The target was competence protein ComEA from Thalassotalea.

Target sequence: MKIKTLVILTALLSFNTIADDIVSKEPTSTNQAIETKVALNNADVQQLSTLKGIGTKKAQAIILYREQIGQFSSIDDLLNVKGIGKKILVDNQAHLTL

Starting minibinder: PTLVDVYRRLSSPIAKTAFFRAFNAVNDDDDGDDGDSDADIARRVLDKLRDIARSAGPDVAAQIEEAITALLEFLHQ

The predicted pose of the binder on its target:
Amino acid sequence: MKIKTLVILTALLSFNTIADDIVSKEPTSTNQAIETKVALNNADVQQLSTLKGIGTKKAQAIILYREQIGQFSSIDDLLNVKGIGKKILVDNQAHLTL
Amino acid sequence: PTLVDVYRRLSSPIAKTAFFRAFNAVNDDDDGDDGDSDADIARRVLDKLRDIARSAGPDVAAQIEEAITALLEFLHQ
Repeated sequence: MKIKTLVILTALLSFNTIADDIVSKEPTSTNQAIETKVALNNADVQQLSTLKGIGTKKAQAIILYREQIGQFSSIDDLLNVKGIGKKILVDNQAHLTL
Repeated sequence: PTLVDVYRRLSSPIAKTAFFRAFNAVNDDDDGDDGDSDADIARRVLDKLRDIARSAGPDVAAQIEEAITALLEFLHQ
């Protein structure tokens, strides 16, 4: 179990869900509802494929890159994935979390 | 199964790295169109792996054979 990875992801989500509404940390805007954010460090091919401009090929590229580096440290790390340019990042960043 | 599953089953680090590089080469030439099936992608990755193996010399090529075999199994399932 990647305790460090879980803690990072949990810290982001915990600040959103544990106590209450957290305003000091994004993605607080999405905790209030059934928002379909895609978690870069946990998403599978199917979940990543729901993103605009990202189909099965790009979704697999994202996961393979994640496997090579261990985990994403920032949503901007997607720019390092072949086939993922700034346009795709901007179009999807509101639907992405770590 | 996905191509990620194929990658994850590889035991050789050289095979994994070659697979990753081949996959990136396939993905890099398709900026906004991602309608290809997993089988089409696998065939393109296979072609790239064979190209890499052909230029790499025999020791590296032997390691890449694991990835080639795994893709052939994927395509025949």

All structures and binding changes described here were predicted by computation, not observed in an experiment.

## Candidate 1: T2N

The T2N variant was predicted to bind more tightly than the starting design, and it became the current lead. In the loop before the binder's first helix, T2 had rested against target V45. The asparagine only grazed target V45 and Q60, and binder D30 stopped packing against target K57. These contacts did not explain the gain.

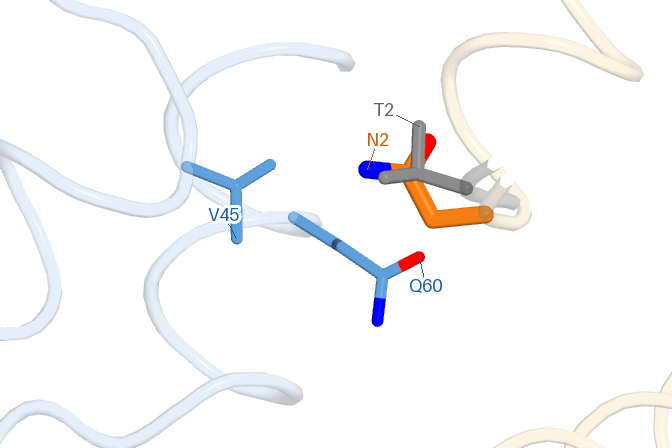
T2N, with the old side chain in gray, the new one in orange, and target V45 and Q60 in blue. Only one of the repeated predictions is pictured each time, with dashes for its possible hydrogen bonds; the text counts only contacts that most of the models share.

## Candidate 2: F20S

There was reason to expect that F20S made binding much weaker, so it was dropped. From binder helix 2, F20 had covered L64, Y65 and Q68 on a target helix. Serine offered only a hydrogen bond to Q68. Binder Y7 also lost its hydrogen bond to that glutamine, and binder F19 came away from target L64. A small polar group apparently could not replace the surface buried by the ring.

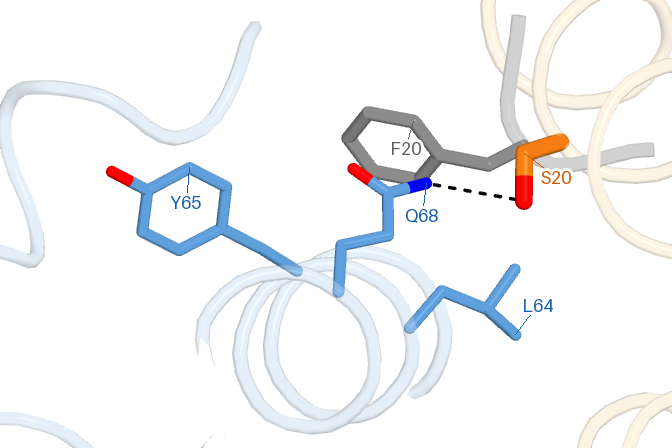
F20S beside target L64, Y65 and Q68.

## Candidate 3: L3V and R8D

After L3V and R8D, both in helix 1, the binder was predicted to bind far more loosely, and neither edit was kept. L3 had made a backbone hydrogen bond to target Q60, which valine scarcely reached. R8 had formed a salt bridge with target E67, despite lying near target R66, whereas aspartate put a negative charge beside that glutamate. Repulsion and the lost backbone bond were both plausible causes, but their effects could not be separated.

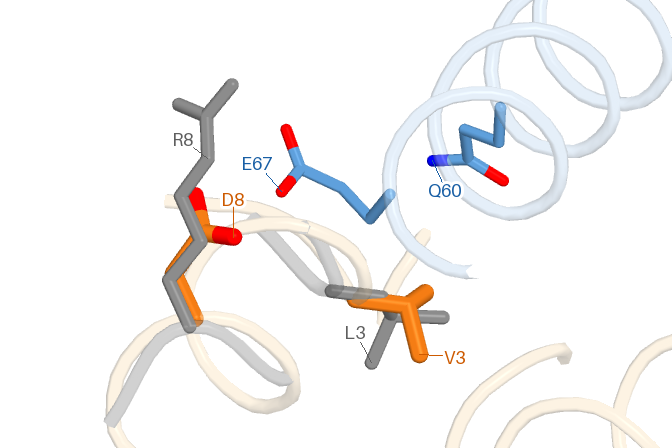
L3V and R8D with target Q60 and E67, the old binder superimposed on the new pose.

## Candidate 4: D28N and D34K

Between the current lead and the variant with D28N and D34K, neither was the better predicted binder, so the lead stayed. D28 in binder helix 2 had formed a salt bridge with target K82, and D34 in the following loop had paired with target K58. Neither replacement kept a lasting contact. These bridges may have been worth little, as is common when water competes for the charges.

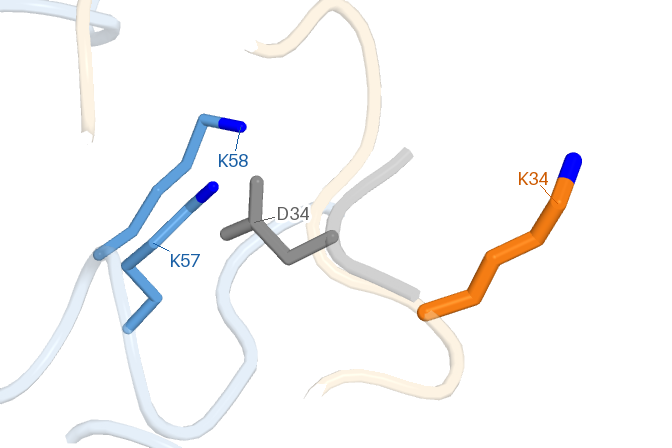
D34K near target K57 and K58.

## Candidate 5: F20Y

Predicted binding after F20Y was about the same, and phenylalanine was retained. Tyrosine lay against target L64, Y65 and Q68 just as F20 had, although binder F19 lost touch with L64. Taken with the serine result, this suggested that the ring did the useful work and that an added hydroxyl brought no net benefit.

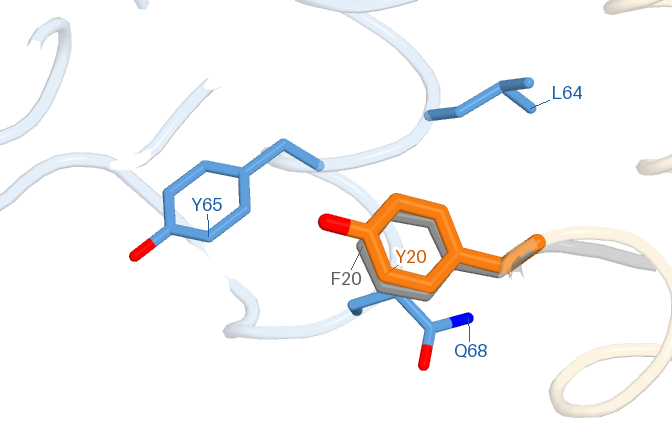
F20Y with target L64, Y65 and Q68.

## Candidate 6: V4M

The modelled complex with the V4M variant was far less tight than with the current lead, and the edit was discarded. V4 in binder helix 1 had nestled among target Q60, I63 and L64. The methionine could not be placed reliably, so its contacts were unknown. One possibility was that a site suited to compact valine had no room for a longer side chain.

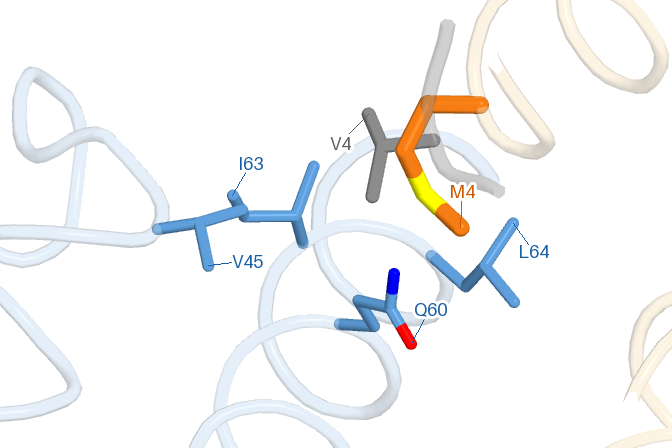
V4M with target V45, Q60, I63 and L64.

## Candidate 7: S55R

S55R was expected to make binding neither stronger nor weaker, and it was not carried forward. Neither serine nor arginine engaged the target consistently from this spot in binder helix 3. Elsewhere, binder D28 lost its packing and salt bridge with target K82, another hint that this pairing was dispensable.

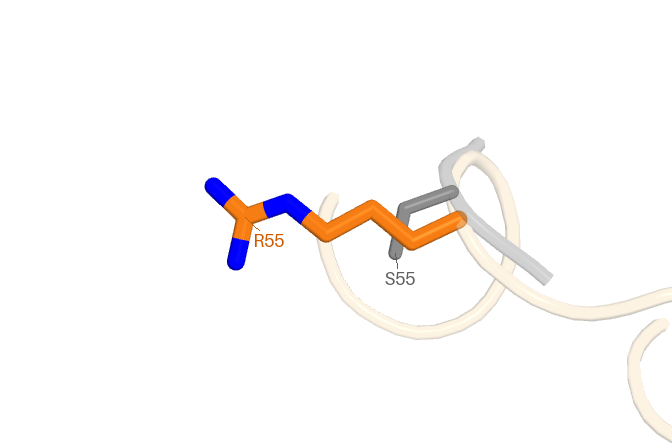
S55R, with no target residue close enough to draw.

## Candidate 8: N27V and I41L

After N27V and I41L, the binder was predicted to bind far tighter, and both edits joined the current lead. N27 in helix 2 had leaned on target K57, and valine kept that contact while also reaching target K82. In helix 3, leucine met K57 as isoleucine had. Binder N2 also settled against target Q60.

Lysine has a long hydrocarbon stem beneath its charge, so nonpolar side chains can pack well against it. A better fit around those stems could have explained the gain, though neither edit was tested alone.

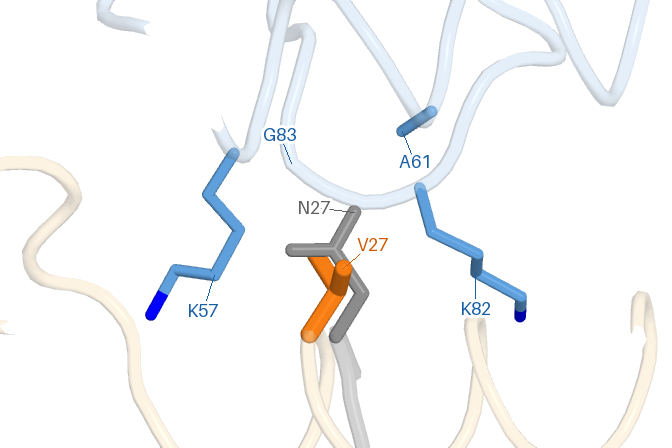
N27V among target K57, A61, K82 and G83.

## Candidate 9: V60A

Of the current lead and the V60A variant, neither came out ahead in predicted binding, and valine stayed. Binder position 60 lay in helix 4 and made no persistent contact with the target in either form, so trimming it presumably left the interface undisturbed.

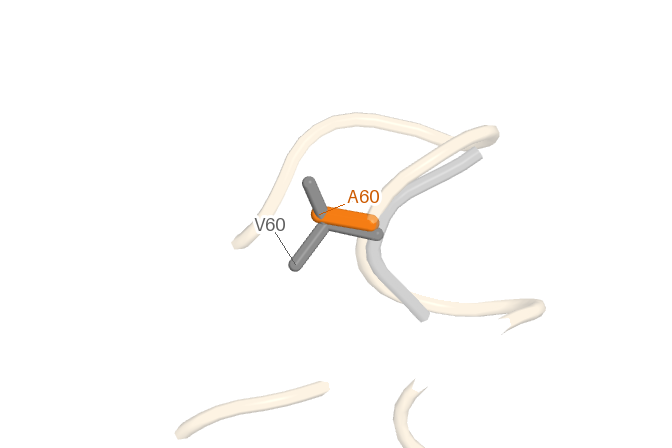
V60A, with no target residue within drawing range.

## Candidate 10: Y7A and D34S

Computed binding after Y7A and D34S was much weaker, and the pair was rejected. Y7 in binder helix 1 had lain across target L64 and E67 and hydrogen-bonded to target Q68. Alanine only brushed L64. Binder F19 and F20 also lost their respective contacts with target L64 and Y65, although binder R8 gained packing against E67.

In the binder loop, D34 had merely skimmed target G55, and serine made no stable contact. Removal of the ring therefore seemed the likelier cause, though it was not isolated.

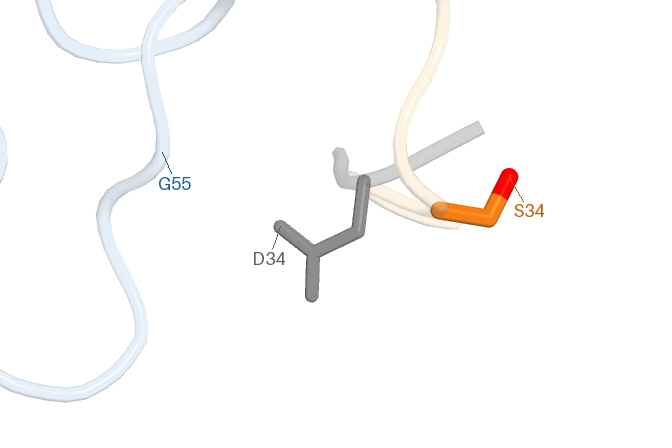
D34S near target G55.

## Candidate 11: D31P

The D31P variant formed a tighter predicted complex than the current lead and replaced it. D31, in the loop after binder helix 2, had held no regular contact with the target. With proline there, the backbone hydrogen-bonded to target K58, and neighboring binder D30 gained a backbone hydrogen bond to target K57. Proline restricts backbone rotation, so it may have favored a loop shape that suited these lysines.

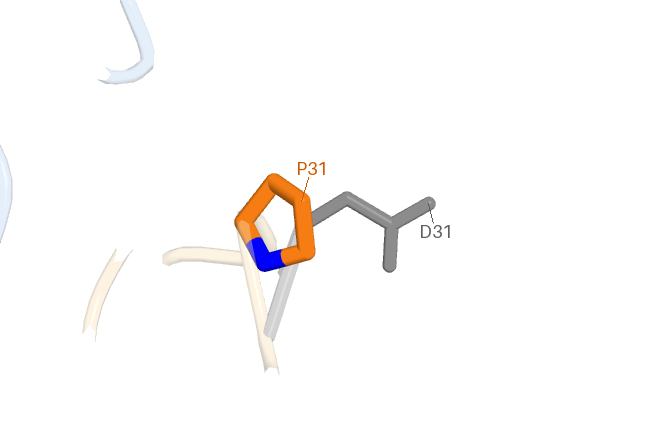
D31P, with no target residue near enough to be shown.

## Candidate 12: Y7F

There was reason to expect that Y7F left binding much as it was, so tyrosine remained. Phenylalanine gave up the hydrogen bond to target Q68 and the packing against target E67, but sat against L64 and Q68. Binder T17 picked up a hydrogen bond to Q68, and binder F20 reached target I69. The hydroxyl appeared expendable while the ring was present, perhaps helped by these new contacts.

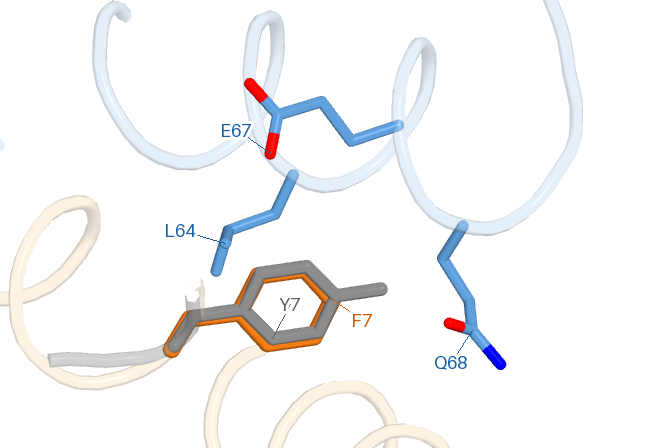
Y7F beside target L64, E67 and Q68.

## Candidate 13: F19I and F20N

With F19I and F20N in helix 2, the binder was predicted to hold far more loosely, and both edits were dropped. Isoleucine lost F19's contact with target L64. Asparagine touched and hydrogen-bonded to target Q68 but no longer covered L64 or Y65.

Hydrogen bonds from binder V4 and D38 to target Q60, and from binder Y7 to Q68, also vanished. New contacts from binder F23 to target K57 and from binder D33 to the target T56 backbone evidently did not compensate. The result fitted a need for a ring at position 20, though F19I may have contributed.

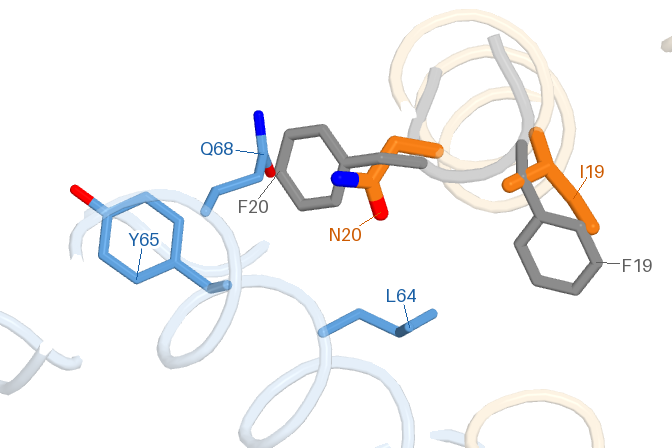
F19I and F20N with target L64, Y65 and Q68.

## Candidate 14: R8K

Neither the current lead nor the R8K variant was the better binder in the predictions, so arginine stayed. Lysine preserved the salt bridge with target E67, added packing against it, and no longer placed its charge close to target R66. Either positive side chain seemed to serve about equally well.

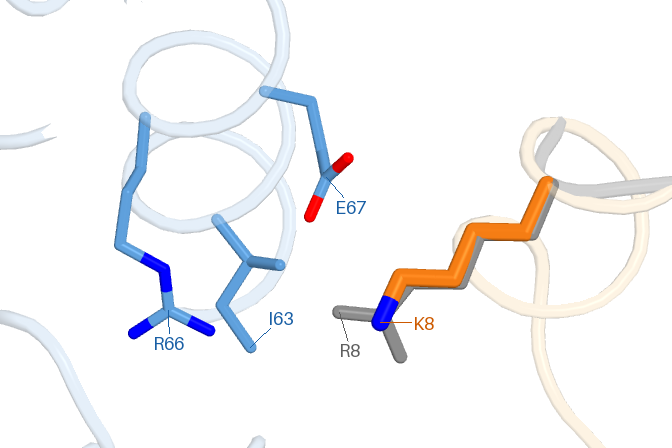
R8K near target I63, R66 and E67.

## Candidate 15: R8Q and T17Y

Modelled binding after R8Q and T17Y was essentially unchanged, and neither edit was adopted. Glutamine replaced the salt bridge to target E67 with a hydrogen bond and removed the like charge near target R66. In binder helix 2, tyrosine only grazed target Q68, as threonine had.

Binder P31 lost its backbone bond to target K58, while binder F23 met target K57 and binder D33 bonded to the target T56 backbone. Unless these shifts or T17Y masked a cost, position 8 did not need a positive charge.

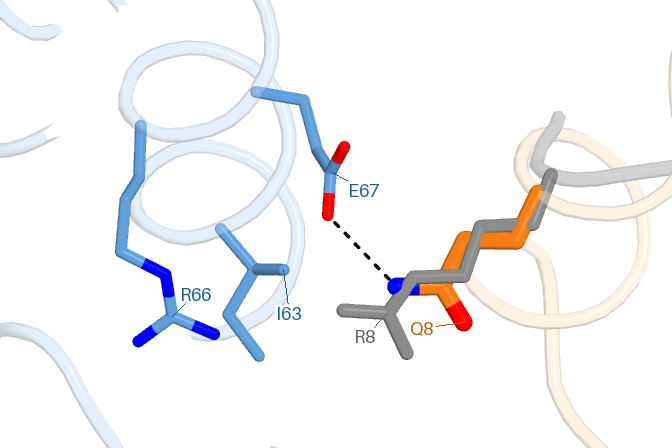
R8Q with target I63, R66 and E67.

## Candidate 16: D28M

The D28M variant was predicted to bind about as tightly as the current lead, which was retained. Methionine kept the packing against target K82 without the salt bridge, and binder F23 gained contact with target K57. As with the candidate carrying D28N, the charge at this position appeared to be optional.

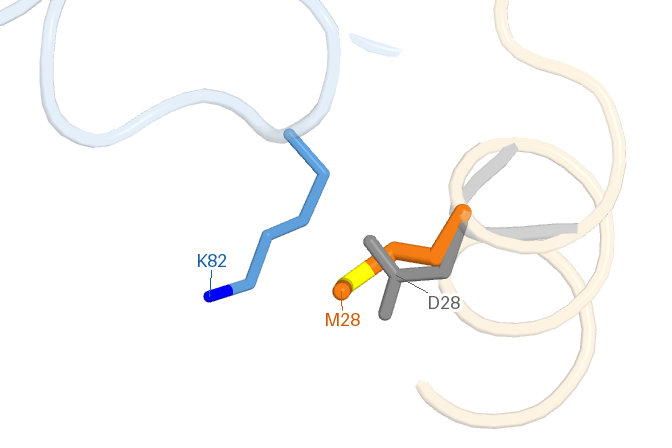
D28M beside target K82.

## Candidate 17: V27D and D33Q

V27D and D33Q together were expected to weaken binding, and they were not kept. Binder V27 had rested against target K57 and K82. In the binder loop, D33 had fitted against target G55, K57 and K58 and hydrogen-bonded to their backbone. Neither replacement held on to the target, and the backbone bonds from binder V4, D30 and P31 to target Q60, K57 and K58, respectively, disappeared.

Aspartate is well suited to accepting bonds from exposed backbone NH groups at the start of a helix, a role the longer, neutral glutamine may have filled poorly. Lost nonpolar packing at position 27 could equally have been responsible.

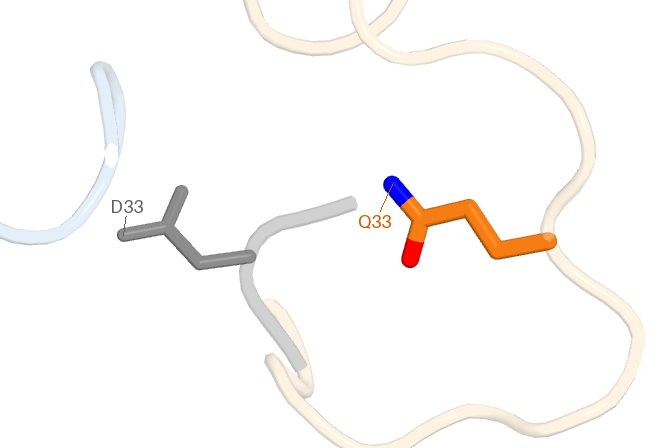
D33Q, with the old binder superimposed on the new pose and no target residue close enough to draw.

## The final design and what the predictions favored

The best design overall was candidate 11, carrying T2N, N27V, D31P and I41L. It was predicted to bind far better than the starting design, and its interface was modelled with confidence.

Final sequence: PNLVDVYRRLSSPIAKTAFFRAFNAVVDDDPGDDGDSDADLARRVLDKLRDIARSAGPDVAAQIEEAITALLEFLHQ

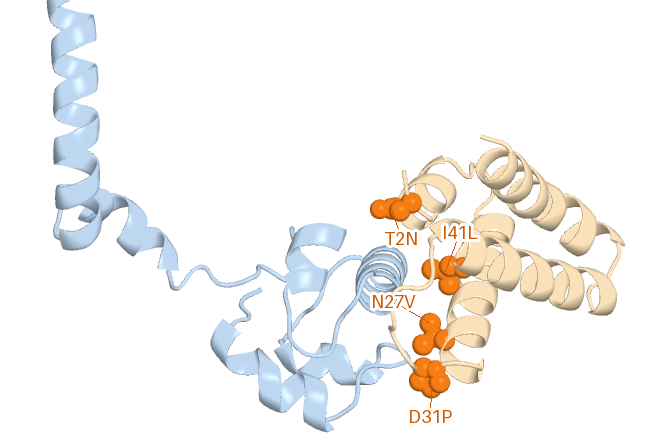
The whole final complex, with the target in pale blue, the binder in pale orange, and side chains that differ from the start as orange spheres.

The predictions favored hydrophobic cover for the target helix around L64, supplied by binder V4, Y7, F19, F20 and F23. Positions 7 and 20 did best with an aromatic ring, either phenylalanine or tyrosine, and position 4 with compact valine. Alongside this patch, target Q60 hydrogen-bonded to binder D38 and to the binder backbone at L3 and V4. Asparagine was preferred to threonine at binder position 2, for unclear reasons.

Around target K57, K58 and K82, the favored binder combined nonpolar V27 and L41 with a loop carrying P31 and D33, whose hydrogen bonds involved the backbone of one partner or the other. Salt bridges from binder positions 8, 28 and 34 seemed to matter less.

The predictions argued against methionine at binder position 4 and against small or polar replacements for the rings at 7 and 20. They also disfavored L3V with an acid facing target E67, and V27D with the loss of D33. Of these warnings, only V4M and F20S rested on edits tested alone.